Designing a nanobody against a Pristionchus pacificus protein

A phenylalanine in a loop, beside a group of helices, is the landmark of this site. The target is a Transp_Tc5_C domain-containing protein from Pristionchus pacificus, possibly just one domain of it, and the binder is a nanobody. All structures and binding effects here are computed, not measured, and may be mistaken.

Target sequence: MILNDISFNHQLKGIQKRLKSIILAKKIDYRVSQRALLKFVSQLHWCMGADRFKGFVSYGFYKGGFTTTKPAPFESPKDYMFGSGSMAACDNCSSLSCTKCPRCEKPHCFDCFWNKLHRC

Starting nanobody: QVQLQESGGGLVQAGGSLRLSCAASGYTYSINAMGWYRQAPGKEREFVAAINRYGLTIYADSVKGRFTISRDNAKNTVYLQMNSLKPEDTAVYYCAALVVGPGPTLYWGQGTQVTVSS

A model of the two together, with the target as the first chain:
């Protein structure tokens, strides 16, 4: 049996890959720069601190071996943020959304959420 | 090889505060997470709080809202700010570090005594 090493870093990479796919699919003009990467990392860290993702964070400590109690089942950050609920009109500007905020639970377009660093 | 040095323990009255520190040295860039466990006399060692390399934290329910874990990345040091201390918080507090390699290894400090008098 091959153990599936699900780590926090693999989830972060998965989210990055999904965003790149969204940028390409929606033909978003998004220039990758050092500043843009810092915005992405900052926004992702802010999202991962949401109460909704406490189970995921706890699971990372458990799977890595720091804690011994397996947490209850939880929603994956990728599945929540990029699931079907994220396809509605942006809560701020009414453009087509791509991301559901894990803190306010409302959909946002790429520009409002990832470029302008949505806060709620 | 990782060495952990705790400090900041002591005697404090109920309702008071203490700040524990744990400095990591040696092969520290392999550390994925650091945190605190505690053990009261006659009881099993219990988890208190942890912080990972991304700054995300978890807390035991018994300390949530009263204790705050933080990290100084430049110093490879974690802190446990303990507020609103209760006699039930009396224990030896152990720093722990998770090092990832060929199989994860959990390193422990020597422990620091915290005594909360009523």
């Amino acid at each position: 049996m091959i153990l599936n090493d699900i780590s926090f870093n693999h989830q972060l990479k998965g989210i990055q890959k999904r965003l790149k796919s969204i940028i390409l699919a929606k033909k978003i003009d998004y220039r990758v720069s050092q500043r843009a990467l810092l915005k992405f990392v900052s926004q992702l860290h802010w999202c991962m601190g949401a109460d909704r993702f406490k189970g995921f964070v706890s699971y990372g400590f458990y799977k890595g071996g720091f804690t011994t109690t397996k947490p209850a089942p939880f929603e994956s950050p990728k599945d929540y943020m990029f699931g079907s609920g994220s396809m509605a009109a942006c809560d701020n500007c009414s453009s087509l959304s791509c991301t559901k905020c894990p803190r306010c639970e409302k959909p946002h377009c790429f520009d409002c959420f990832w470029n302008k660093l949505h806060r709620c | 090889q990782v060495q952990l040095q705790e400090s900041g323990g002591g005697l404090v009255q109920a309702g008071g505060s203490l700040r524990l520190s744990c400095a990591a040295s040696g092969y520290t860039y392999s550390i994925n997470a650091m945190g605190w466990y505690r053990q009261a006399p006659g009881k099993e060692r219990e988890f208190v709080a942890a912080i990972n390399r991304y700054g995300l934290t978890i807390y035991a329910d018994s300390v949530k809202g009263r204790f705050t874990i933080s990290r100084d990345n430049a110093k490879n040091t974690v802190y446990l700010q303990m507020n609103s201390l209760k006699p039930e918080d009396t224990a030896v507090y152990y720093c722990a570090a998770l090092v990832v390699g060929p199989g994860p290894t959990l390193y422990w400090g020597q422990g620091t005594q915290v005594t909360v008098s009523s």

Numbering runs sequentially along each chain, not by an antibody scheme. The loop phenylalanine, target F66, is initially surrounded by binder A33, Y37, F47, A50, A96, L98 and L106, while the binder's CDR2 loop lies against the helices. Each candidate edits the template, the best design so far. Edited positions always belong to the binder.

Candidate 1. I58P changes a CDR2 isoleucine that rests on target V57, S58 and F61. Is predicted binding better or worse than the template's? Result: Far worse. No reliable pose emerges. Proline restricts the backbone and lacks an amide hydrogen, so it may distort this stretch of CDR2.

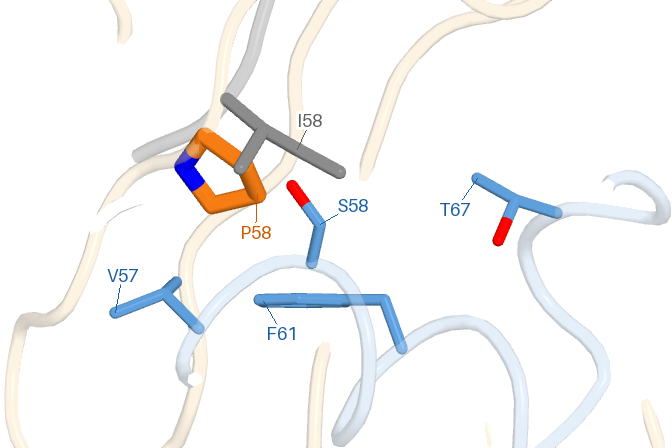
I58P beside target V57, S58, F61 and T67, with the old side chain gray, the new one orange and target residues blue. Here and below, any dashes link polar atoms that lie close in one sampled model; a bond that most other predictions lack is treated as absent in the text.

Candidate 2. L56F/I58M changes two CDR2 residues: L56 touches target F8, M48 and V57, and I58 touches V57, S58 and F61. Tighter or looser predicted binding? Result: Tighter, and this becomes the template. F56 meets target H45, M48, G49 and V57, while M58 meets S58, F61 and T67. Binder V100 also gains target I2. The ring and the flexible methionine may fit the surface more fully, though this pair cannot separate their contributions.

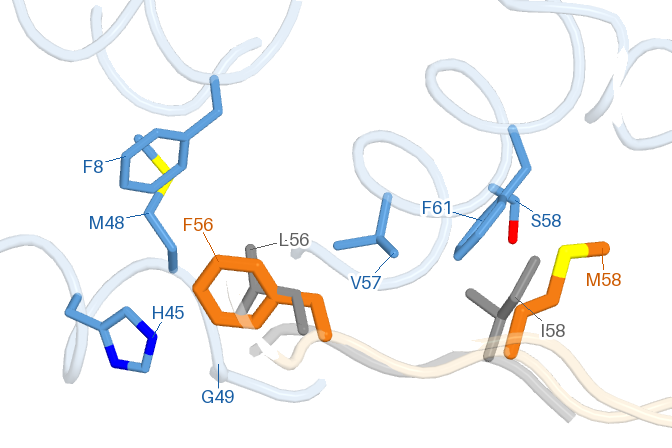
L56F/I58M with target F8, H45, M48, G49, V57, S58 and F61.

Candidate 3. V100A/L106I edits CDR3, where V100 lies against target I2 and L106 against F66. Would this be expected to raise or lower binding? Result: Lower it, most likely. A100 only grazes target M1, and I106 only grazes G65 and F66. Both lose hydrophobic packing, so either could be responsible.

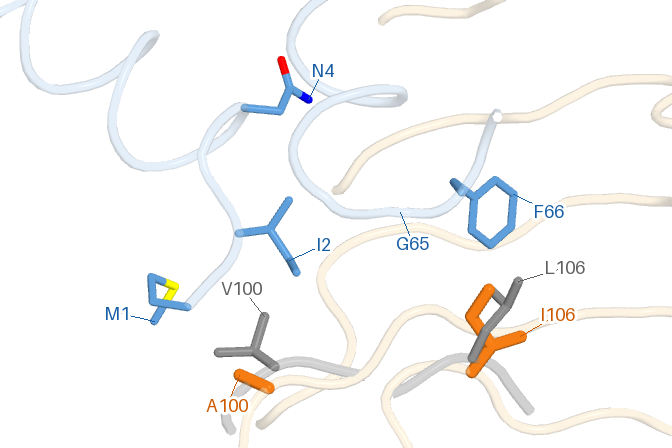
V100A/L106I with target M1, I2, N4, G65 and F66.

Candidate 4. G35Y/V100S replaces a CDR1 glycine that brushes target F66 and the valine on target I2. Does the modelled binding come out better or worse? Result: Far worse. The complex cannot be placed with confidence. Tyrosine may crowd the space beside F66, and serine offers little to a hydrophobic neighbour.

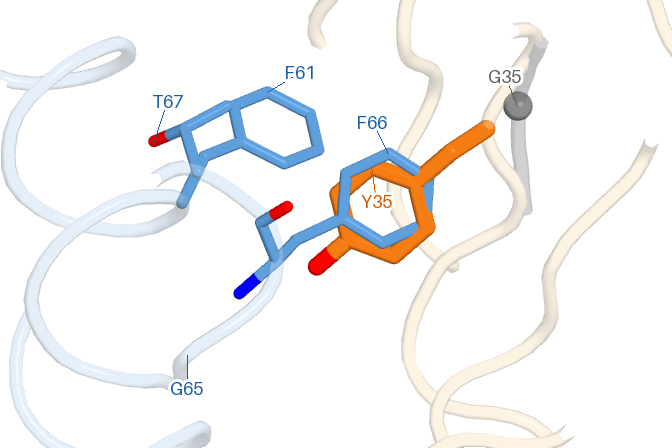
G35Y laid onto the template's pose, with target F61, G65, F66 and T67.

Candidate 5. A33L/N52I alters CDR1's A33, which contacts target F61 and F66, and CDR2's N52, which contacts F61. Should we expect tighter or looser binding? Result: Much looser. There is no dependable pose to inspect. Hydrophobic side chains usually suit aromatic rings, but these may not fit the available space.

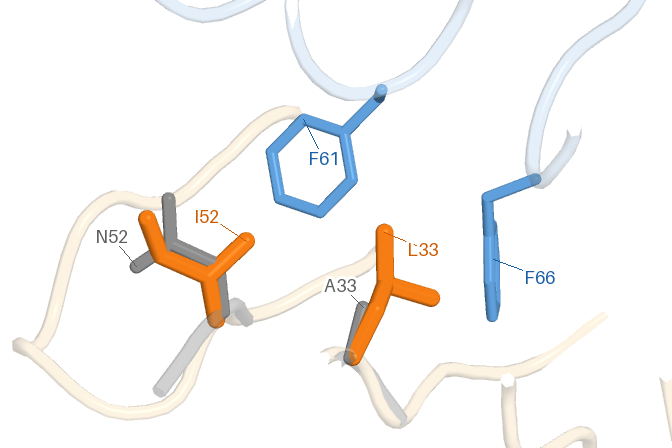
A33L/N52I laid onto the template's pose, with target F61 and F66.

Candidate 6. N32R swaps a CDR1 asparagine that only skims target D5. Is that likely to raise or lower computed binding? Result: Raise it, and N32R joins L56F/I58M in the template. R32 lies against target I2 and D5 and forms a salt bridge with D5. Its reach and positive charge probably outweigh the contacts lost between binder F56 and target G49, and between binder L98 and target F66.

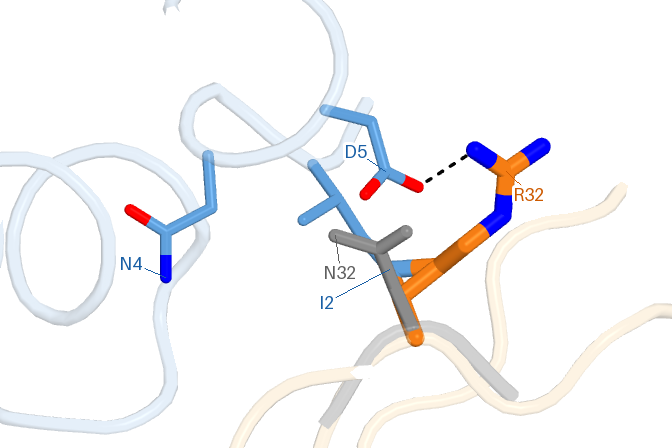
N32R with target I2, N4 and D5.

Candidate 7. A33I/A96I enlarges two alanines: A33 against target F61 and F66, and CDR3's A96 against F66. Is binding predicted to be better or worse? Result: Far worse. Both isoleucines keep those partners, and binder Y54, F56 and L98 even gain target L12, G49 and F66, respectively. The contacts do not explain the drop, though strain around F66 is possible.

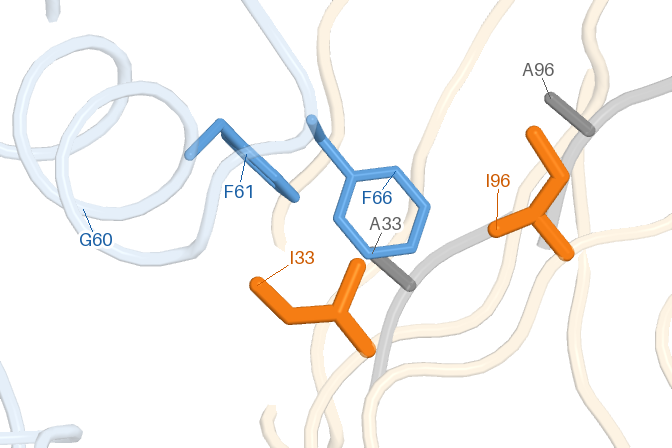
A33I/A96I with target G60, F61 and F66.

Candidate 8. F56A removes a ring that, in the current template, sits against target F8, H45, M48 and V57. Tighter or looser in the model? Result: Much looser. A56 reaches only V57. A methyl group presumably leaves most of this largely hydrophobic patch uncovered.

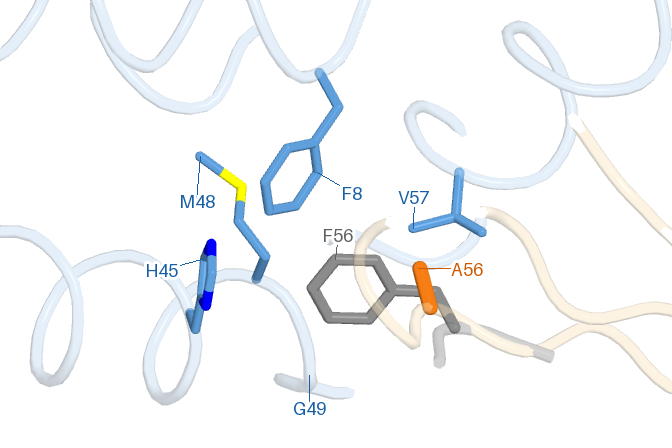
F56A with target F8, H45, M48, G49 and V57.

Candidate 9. M34Y/V100Y changes CDR1's M34, at the fringe of target F66, and V100, which now rests on target M1. Would you expect binding to rise or fall? Result: Fall, most likely. Y34 stays marginal, Y100 covers target M1 and I2, and binder L98 regains F66. However, binder A33 loses target F61, and binder F47 and A96 lose F66. A gain at the edge seems to come with a poorer fit at the centre.

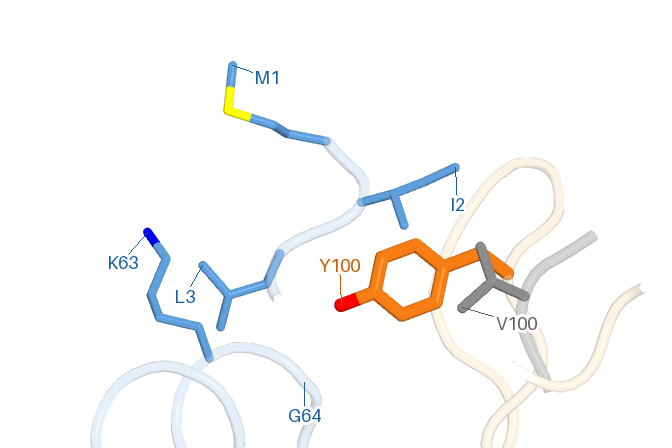
V100Y with target M1, I2, L3, K63 and G64.

Candidate 10. A33I/G35S edits the alanine touching target F61 and F66 and the glycine just within reach of F66. Better or worse predicted binding? Result: Far worse. No convincing arrangement is found. Both edits add bulk near F66, so crowding is plausible, but the serine's share is unknown.

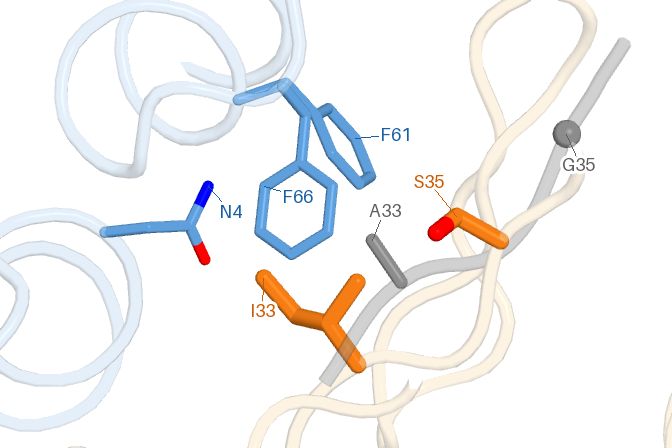
A33I/G35S with target N4, F61 and F66.

Candidate 11. R32D/F56L replaces the arginine that touches target I2 and pairs with D5, along with the ring on target F8, H45, M48 and V57. Is the computed binding tighter or looser? Result: Looser. D32 keeps I2 but loses the salt bridge, bringing a like charge near D5. L56 keeps only M48 and V57. Either change could account for the decline.

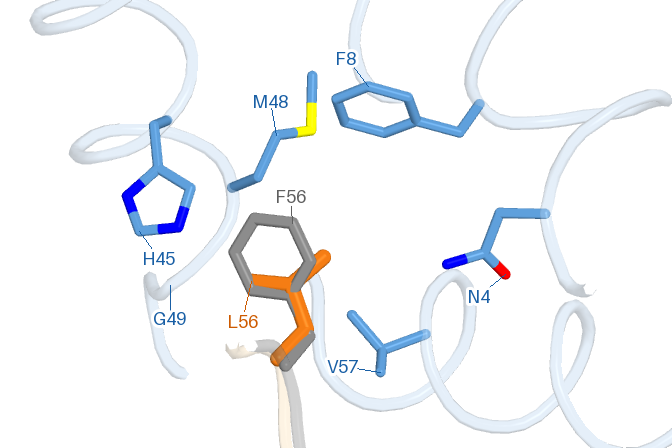
F56L with target N4, F8, H45, M48, G49 and V57.

Candidate 12. G35V changes only the glycine that lightly touches target F66. Should that raise or lower predicted binding? Result: Lower it greatly. The model settles on no trustworthy pose. With no second edit to blame, this suggests that glycine leaves room for F66 or permits a backbone shape the binder needs.

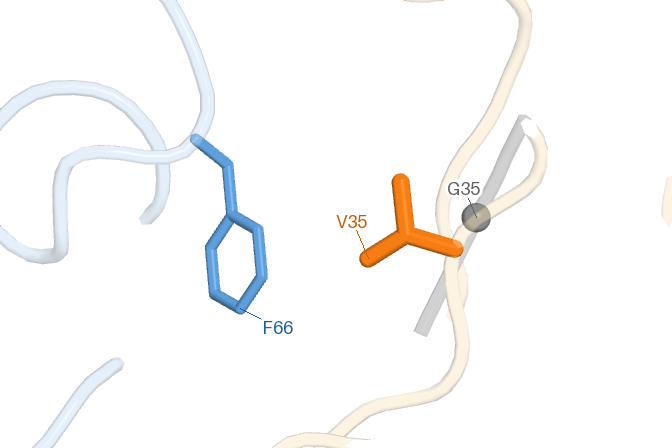
G35V with target F66.

Candidate 13. F56L, now alone, exchanges the ring against target F8, H45, M48 and V57 for the starting leucine. Does it leave modelled binding better or worse? Result: Worse. L56 holds F8, M48 and V57 but misses H45, and a salt bridge from binder R53 to target D5 disappears. This supports a role for F56 in candidate 2's gain, and shows that candidate 11's decline need not come from R32D.

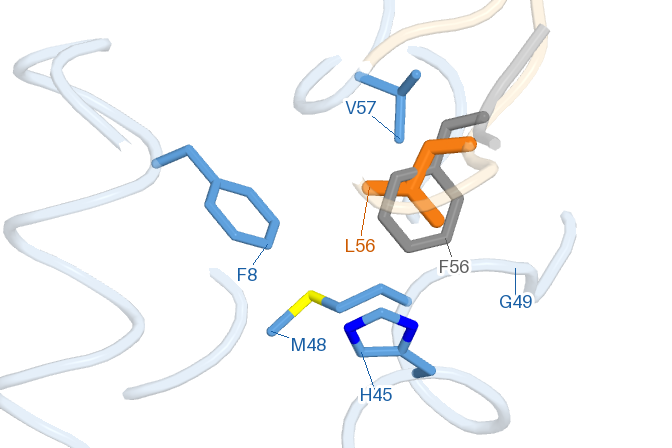
F56L with target F8, H45, M48, G49 and V57.

Candidate 14. N52L puts leucine in place of the asparagine beside target F61. Tighter or looser, by prediction? Result: Much looser. The pose becomes too uncertain to read. Asparagine's compact, polar side chain may fit a tight space or help shape CDR2, roles that leucine and the earlier isoleucine could both fail to fill.

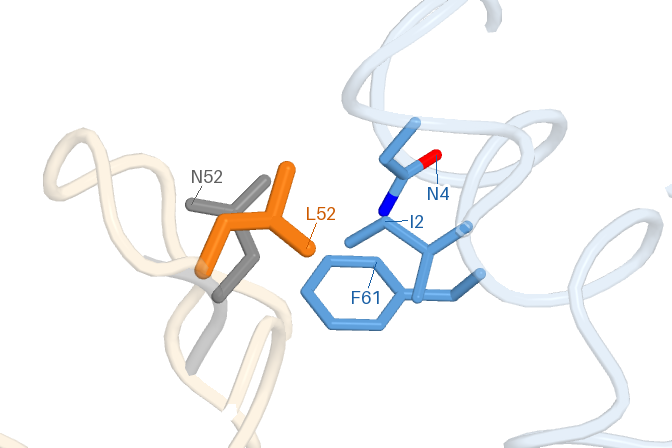
N52L with target I2, N4 and F61.

Candidate 15. Y54F/L98Y edits CDR2's Y54, which now contacts target D5 and F8 and hydrogen-bonds through its backbone to H45, and L98, which contacts target G64. Is binding expected to go up or down? Result: Down, by a large margin. F54 preserves those interactions, while Y98 touches G64 and F66 and hydrogen-bonds to the G64 backbone. These contacts leave the loss unexplained, and neither edit can be singled out.

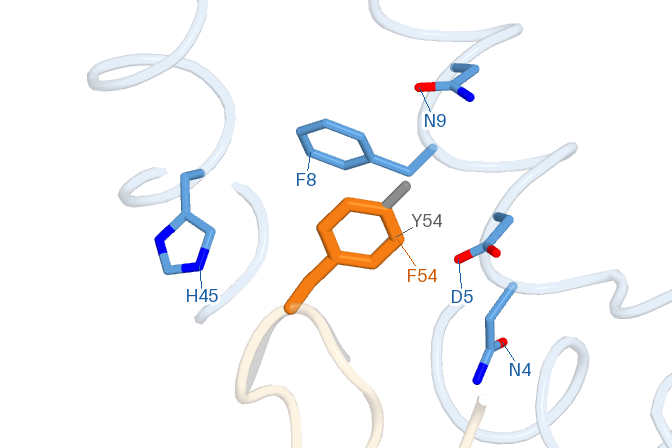
Y54F with target N4, D5, F8, N9 and H45.

Candidate 16. G35L/A96P changes two neighbours of target F66, the glycine that grazes it and the alanine that presses against it. Does the prediction get better or worse? Result: Far worse. L35 packs against F66, but P96 has no stable target contact, and binder Y37, F47 and A50 all lose their packing with F66. Binder L98 gains F66 and F56 gains target G49. Leucine may displace F66 from its pocket, or proline may reshape it.

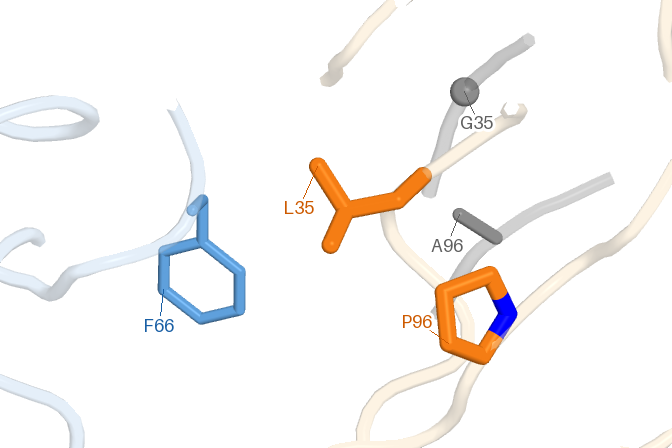
G35L/A96P with target F66.

Candidate 17. Y54W enlarges the ring on target D5 and F8, at the position whose backbone bonds to target H45. Tighter or looser predicted binding? Result: Looser. W54 retains these interactions, and binder F56 adds target G49, so the contacts offer no explanation. Tyrosine's size or hydroxyl may simply suit this partly polar spot better.

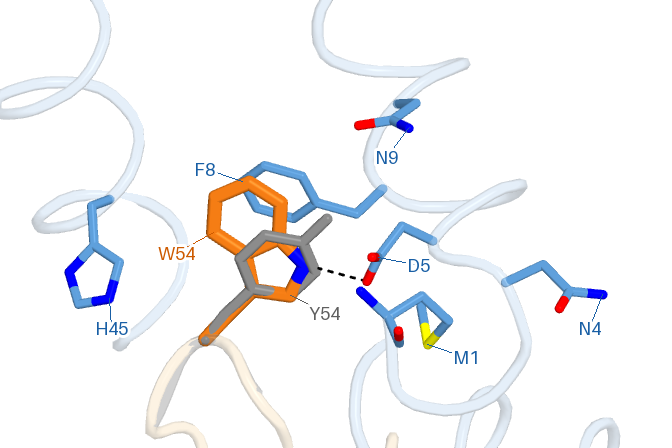
Y54W with target M1, N4, D5, F8, N9 and H45.

Candidate 18. F56M substitutes a flexible chain for the ring on target F8, H45, M48 and V57. Would it be expected to raise or lower binding? Result: Lower it, most likely. M56 keeps F8, M48 and V57 but, like leucine and alanine, misses H45. The patch appears to favor a broad aromatic face.

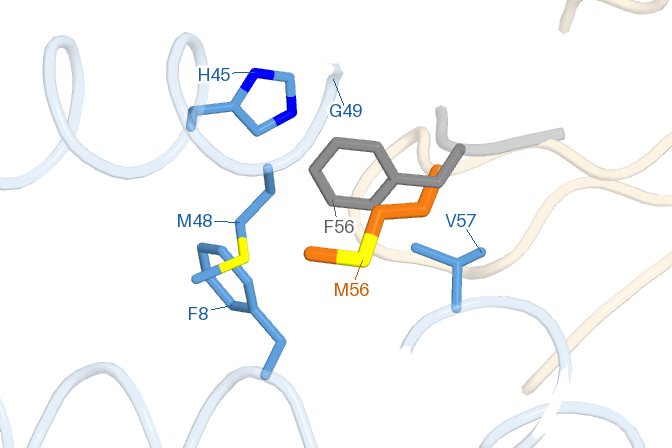
F56M with target F8, H45, M48, G49 and V57.

Candidate 19. A33L/N52K changes the alanine on target F61 and F66 and the asparagine on F61. Is binding modelled as better or worse? Result: Far worse. No pose is predicted with confidence. Leucine may crowd the rings, and lysine brings length and charge where asparagine is compact and neutral.

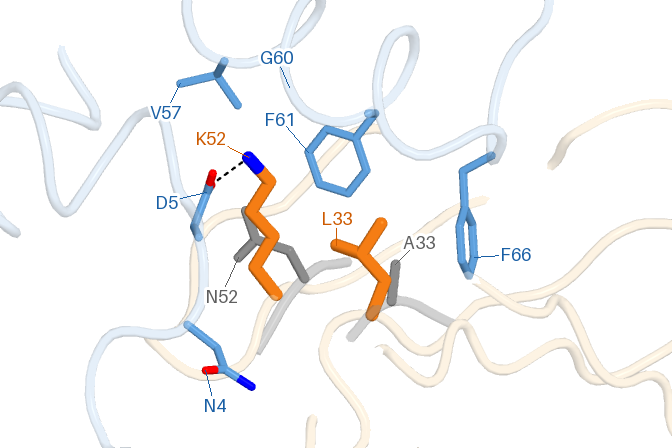
A33L/N52K with target N4, D5, V57, G60, F61 and F66.

The best design overall is candidate 6, which carries N32R/L56F/I58M. It is predicted to bind far better than the starting nanobody, with a confidently modelled interface.

Final nanobody: QVQLQESGGGLVQAGGSLRLSCAASGYTYSIRAMGWYRQAPGKEREFVAAINRYGFTMYADSVKGRFTISRDNAKNTVYLQMNSLKPEDTAVYYCAALVVGPGPTLYWGQGTQVTVSS

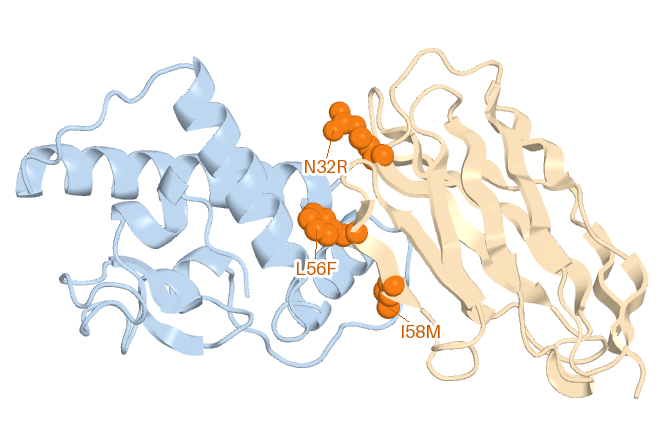
The whole final complex, with the target pale blue, the binder pale orange and side chains that differ from the start as orange spheres.

What does this target want from a binder? Around target F61 and F66, the predictions favor a pocket lined by small binder residues, A33, G35, A50 and A96, together with Y37, F47 and L106. Y37 also hydrogen-bonds to the F66 backbone, and compact, polar N52 sits beside F61. Every candidate that enlarges position 33, 35, 52 or 96 fares far worse, although only G35V and N52L show this in isolation.

On target F8, H45, M48 and V57, the predictions favor phenylalanine at binder position 56 over leucine, methionine and especially alanine. Tyrosine is preferred to tryptophan at 54. Methionine at 58 is compatible with target S58, F61 and T67, though its own benefit is untested. Target D5 appears to want positive charge, supplied by binder R32 and R53. At the edge, hydrophobic binder L98 and V100 cover target G64 and M1.

The predictions argue against proline at 58, a smaller side chain at 56 and added bulk around the target's F61 and F66. They also caution against judging by contacts alone, since several candidates gain contacts while losing predicted binding.